Our target was a bacterial dCTP deaminase, an enzyme of nucleotide metabolism. The site ran from the end of a helix through a loop and along a strand, with a few neighbors from farther along the chain.

The target sequence: MVLSSESIKRHLTEGKLVIEGFKESSFRPASYLLRLSDHILLMEQHDREIDTKSTDTKSFFKAIQIPIEGYVLKPGDFILGASVESLSLPNSLCGELSQLSCYARVGLSINFSANYVAPTFGHNNPSSITFEIKNESCNDIRIYSRVNFCHIRFMQTDLDVTSSYNGIYSGHKEAKAADFSTKPAKG

The starting 65-residue minibinder: MYLVSINKDEERVIIYEKDDDGDYKLLEIIPFKDLPNNPLFKEVLERYKKNGKDVKFSGDDDDDD

Predicted starting complex, target first:
Amino acid sequence: MVLSSESIKRHLTEGKLVIEGFKESSFRPASYLLRLSDHILLMEQHDREIDTKSTDTKSFFKAIQIPIEGYVLKPGDFILGASVESLSLPNSLCGELSQLSCYARVGLSINFSANYVAPTFGHNNPSSITFEIKNESCNDIRIYSRVNFCHIRFMQTDLDVTSSYNGIYSGHKEAKAADFSTKPAKG
Amino acid sequence: MYLVSINKDEERVIIYEKDDDGDYKLLEIIPFKDLPNNPLFKEVLERYKKNGKDVKFSGDDDDDD
Repeated sequence: MVLSSESIKRHLTEGKLVIEGFKESSFRPASYLLRLSDHILLMEQHDREIDTKSTDTKSFFKAIQIPIEGYVLKPGDFILGASVESLSLPNSLCGELSQLSCYARVGLSINFSANYVAPTFGHNNPSSITFEIKNESCNDIRIYSRVNFCHIRFMQTDLDVTSSYNGIYSGHKEAKAADFSTKPAKG
Repeated sequence: MYLVSINKDEERVIIYEKDDDGDYKLLEIIPFKDLPNNPLFKEVLERYKKNGKDVKFSGDDDDDD
């Protein structure tokens, strides 16, 4: 069951859901509009492969600050971004990201298939949402920071989840490249 | 302006402050046991007594005003 904006606001006012940086004008009937922060990571081409068993991919990205005049994504550019907002979800909600229709209509892809936000995400420390962004069109696309960028919808679990999220990315406030060199399943 | 969210089940208070851009910034999460001695909560209560419009408490069931 997807929460209405009234239910999202009630979860905020009851302190169950935490959204640091929320703005009243960003609520929609059944979602909240996350905004893109200034800091992005542009993937660069390298001579070596990404090995999903061993590579720390940090060195594949160049940090960029989006200027006030915007940043131009060339066709095929892939970037990581982060939400302005930092979230802490209760054990009763999961989240789902959904790109804005206007961006989809020009071939700007947001959040490939990593749309799931687990219950207890950011529980100990509110954390930003990482966006995976690609220009799939044949044209240059200029993007701007601190504008409405991506929906998050909240769905109530049928029962409160008893296990908690303890991923290695907990508490991060900016986009973070994948690190396959650690062994998180052992921690 | 402050927004005070009260979580009775987890026994904690969450204090936001609205900035000039209209964003609610998280200032502190305070367990109920720490409220009497917390400087931020004392300031929030003093601000509320001076001008109730500067603070919004989210847990008031009788906010028909």

Every verdict on binding here came from scoring the interface of a predicted structure, so neither structures nor outcomes were measured.

We began with S58G, in a binder loop where serine lay against target T13 and hydrogen-bonded to its backbone. Predicted affinity rose, and this variant became the reference, the design to build on and compare against. Glycine only grazed T13, but binder I6 gained a backbone hydrogen bond to it. Perhaps removing the side chain let the first strand settle closer.

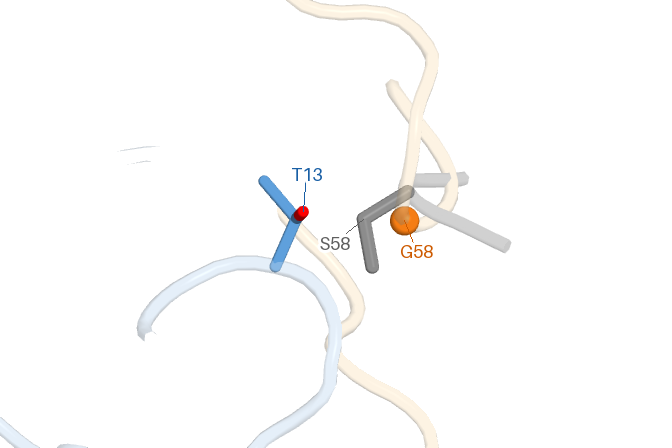
S58G beside target T13, with the old side chain in gray, the new in orange and the target in blue. Each close-up shows one of several predicted models, with close polar atoms joined by dashes; the text goes by what most predictions agree on, which may be fewer bonds.

Next came N7L, I14T, D23N and D65S together. Binder N7 and I14 touched target G15, N7 also bonding to its backbone; D23 formed salt bridges with target K23, R35 and R146; and D65 had no lasting contact. The combination was predicted to be strongly deleterious. The binder could not be placed reliably, and no single mutation could be blamed.

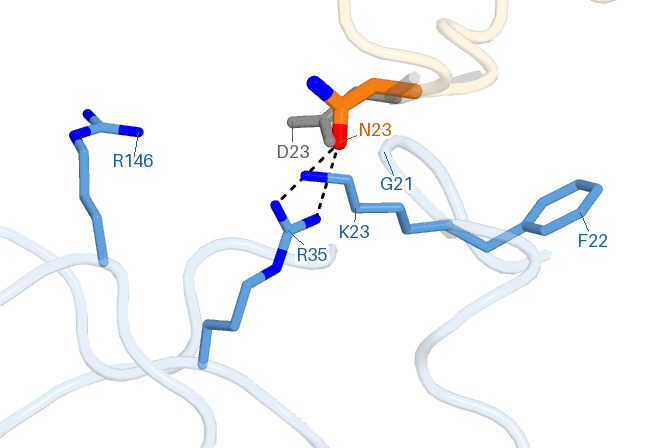
D23N, one of this variant's mutations, with target G21, F22, K23, R35 and R146.

D23N was then tried alone, taking the charge off that salt-bridging residue in the third strand. It was predicted to be neutral. Asparagine hydrogen-bonded to target R35, while the salt bridges and binder I6's backbone bond disappeared. The charge seemed dispensable, so D23N alone was unlikely to explain the previous result.

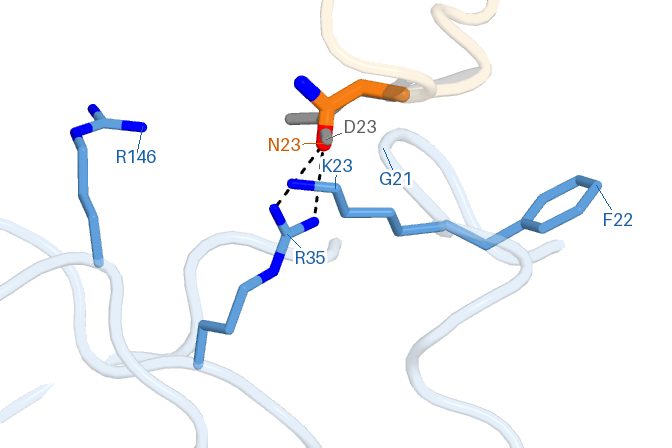
D23N alone, near target K23, R35 and R146.

Farther along that strand, L26Y replaced a leucine resting on target E20. Predicted affinity fell sharply. No dependable binding arrangement emerged, so we could only suspect that the rigid ring was too bulky for the space.

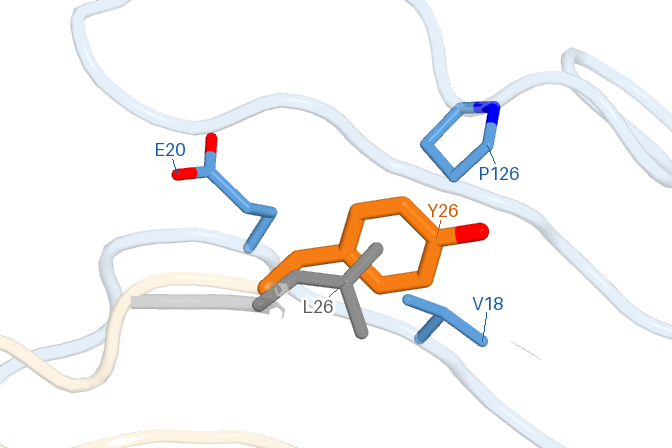
L26Y with target V18, E20 and P126.

D23Y put an aromatic ring in place of the aspartate paired with target K23, R35 and R146. This was predicted to stabilize the complex, and it joined S58G in the reference. Tyrosine lay against K23 and R35, whose long side chains offer a ring broad surfaces as well as charge. Since asparagine had changed little, that packing probably mattered more than losing the acid. Elsewhere, binder S5 gained a hydrogen bond to the target T13 backbone, while I6 lost its own and Y24 left target E24.

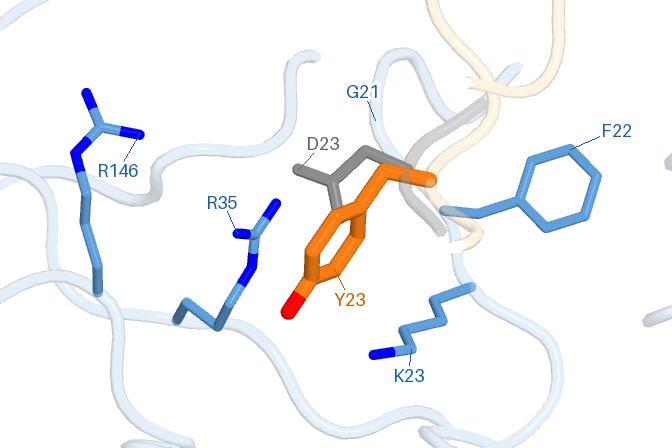
D23Y among target G21, F22, K23, R35 and R146.

In the first strand, S5Y replaced a serine that hydrogen-bonded to the backbones of target L12 and T13. The variant underperformed in silico. Tyrosine touched both residues but bonded to neither, and new contacts from binder E10 to target H123 and binder L26 to target V18 did not compensate. A large ring may have fitted poorly against the helix end.

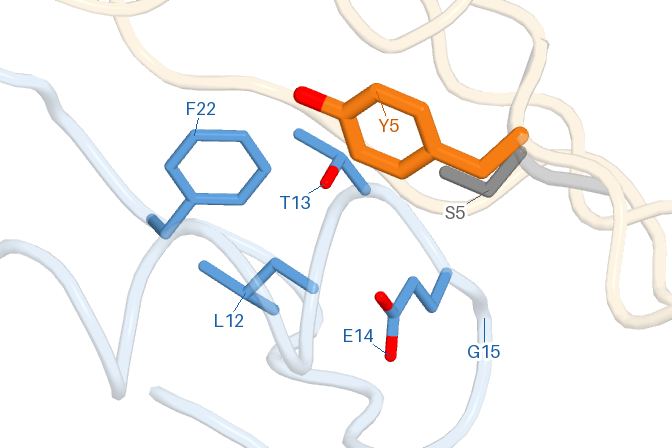
S5Y with target L12, T13, E14, G15 and F22.

R12H altered a second-strand arginine that hydrogen-bonded to target N124. The mutation was predicted to be deleterious. Histidine made no persistent contact, presumably because it lacked arginine's reach.

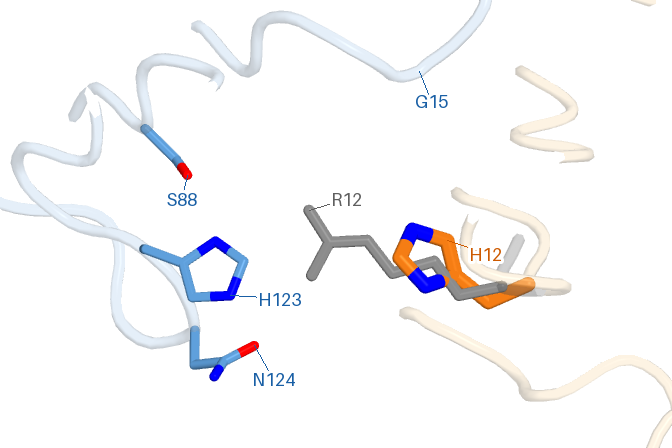
R12H with target G15, S88, H123 and N124.

Another variant combined L3I, D21G, L26V and I29M. Binder L3 touched target F22 and I29 touched target P126, while D21 and L26 bonded through their backbones to target K23 and E20, respectively. Together they were predicted to destabilize the complex greatly. I3 hardly reached F22, V26 touched E20 without the bond, and binder S5 lost its bond to T13; G21 and M29 kept the old contacts. Branching close to the backbone may have suited positions 3 and 26 poorly, though neither mutation was isolated.

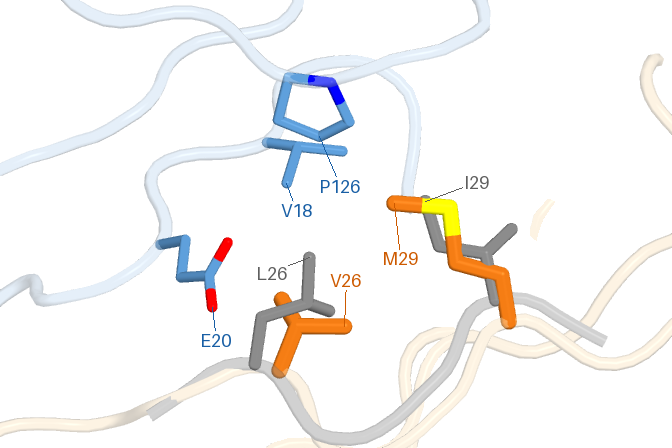
L26V and I29M with target V18, E20 and P126.

Y24W enlarged a third-strand residue whose backbone paired with target G21 and F22, and whose ring met F22. Predicted affinity held about level. Tryptophan kept all these contacts, as might be expected when the hydrogen bonds belong to the backbone and either ring can pack.

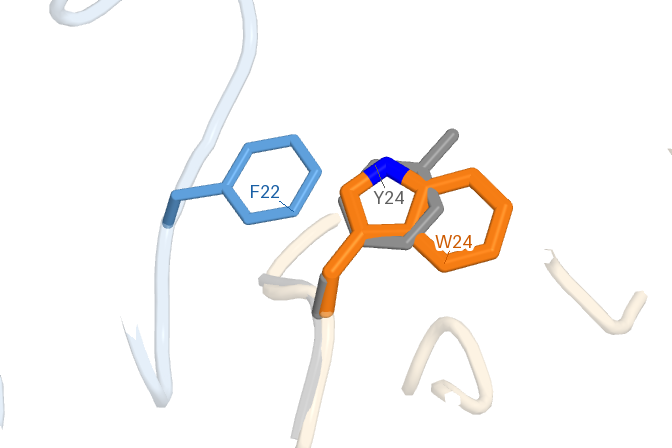
Y24W beside target F22.

Y16F removed the hydroxyl from a second-strand tyrosine that bonded to the target I19 backbone and leaned on F22. Here, predicted affinity fell. Phenylalanine still met F22 but lost the bond, suggesting that the hydroxyl itself was valuable.

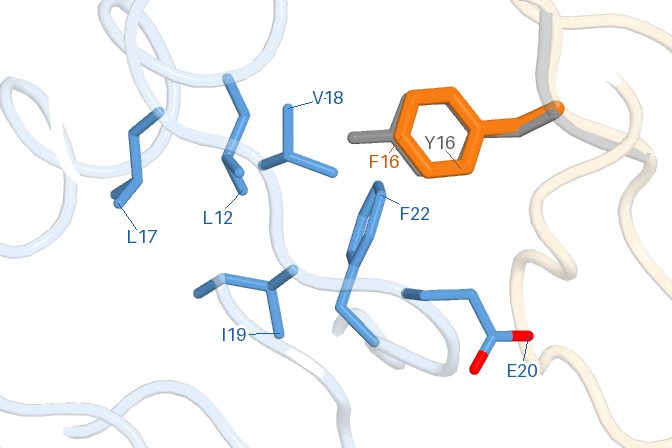
Y16F with nearby target residues, including I19 and F22.

I6N made a first-strand residue polar where it only brushed target T13 and E14. In silico, it made little difference. Asparagine stayed just as peripheral, so there was probably little to gain or lose.

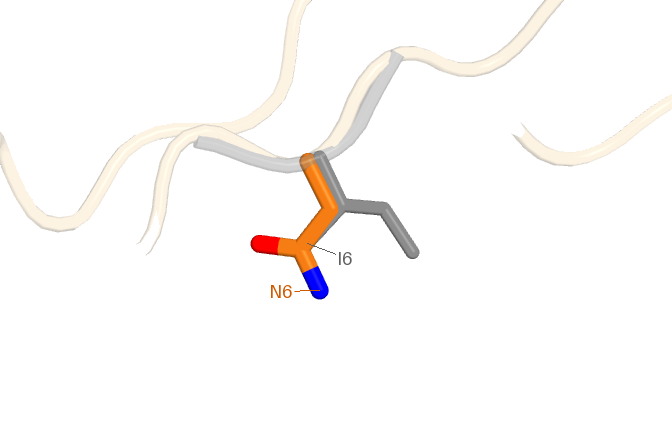
I6N, with no target residue near enough to be drawn.

E10D shortened a loop glutamate in faint contact with target H123. The prediction was neutral. Aspartate kept the charge and the faint contact, apparently too marginal for length to matter.

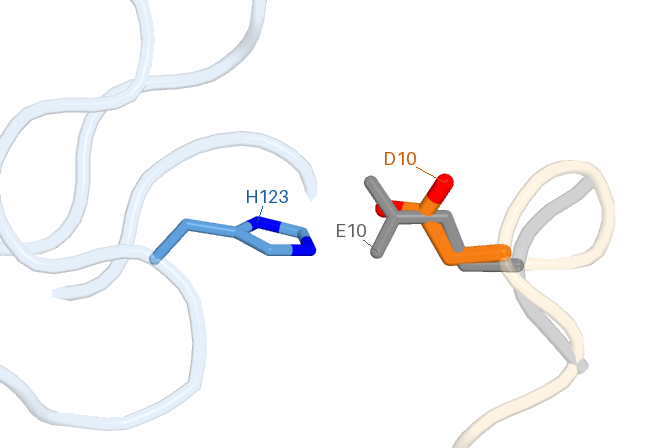
E10D beside target H123.

Then came S5D, N7Y, R12N and L26M. All the original binder residues made hydrogen bonds: S5 to target L12 and T13, N7 to G15, R12 to N124, and L26, through its backbone, to E20. This variant badly underperformed in silico. Its position on the target was uncertain; disturbing several anchors at once was a plausible cause, but their shares could not be separated.

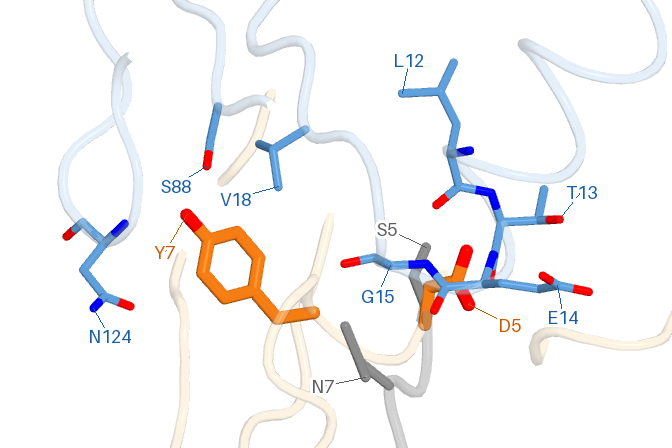
N7Y and S5D laid onto the earlier design's pose, with target residues including L12, T13, G15 and N124.

G22L added a side chain to a third-strand glycine that skimmed target F22 and K23. A steep drop in predicted affinity followed. There was no trustworthy bound structure to explain it, though glycine may have allowed a backbone shape that leucine resists.

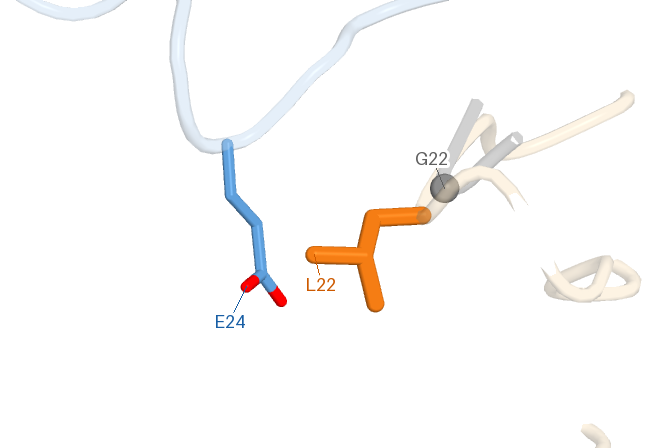
G22L with target E24.

S5A, D21E, Y24W and N38T were also tried together. Binder S5 bonded to target L12 and T13, the D21 backbone to K23, and the Y24 backbone to G21 and F22; N38, in a loop, had no regular partner. The set was predicted to be beneficial and became the reference. Alanine gave up serine's bonds but still touched T13, E21 and W24 preserved the earlier contacts, and T38 stayed uninvolved. Binder E10 gained a hydrogen bond to target H123, and Y23 reached target G21. A subtle repositioning might explain the gain, but no one mutation could be credited, and Y24W alone had been neutral.

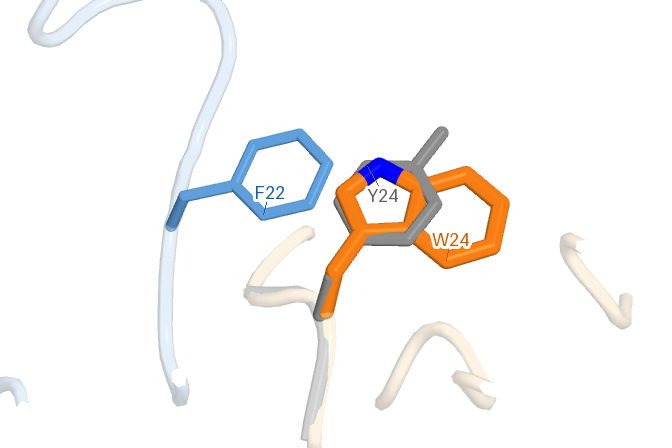
Y24W, one of this variant's mutations, beside target F22.

That design was the best overall. Carrying S5A, D21E, D23Y, Y24W, N38T and S58G, it far outperformed the start in silico, and its interface was predicted with confidence.

The final sequence: MYLVAINKDEERVIIYEKDDEGYWKLLEIIPFKDLPNTPLFKEVLERYKKNGKDVKFGGDDDDDD

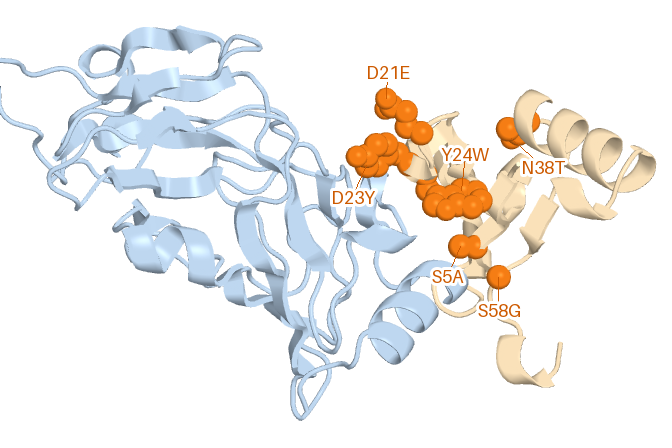
The final complex, with the target in pale blue, the binder in pale orange and side chains that differ from the start as orange spheres.

So what did this target want? The predictions favored a binder strand pairing with the backbone of target G21 and F22, with tyrosine or tryptophan at binder position 24. At 23 they preferred tyrosine against target K23 and R35, even over a complementary charge. They also favored tyrosine at 16, its hydroxyl reaching the target I19 backbone, and arginine at 12, reaching target N124. Near target T13, small residues did best: serine or alanine at 5, and glycine at 58.

The predictions argued against tyrosine at binder positions 5 and 26, where leucine remained the best choice for the latter, and against trading G22 for leucine. Binder L3, N7, I14 and I29 also seemed worth keeping, though less certainly, since they had only been mutated alongside others.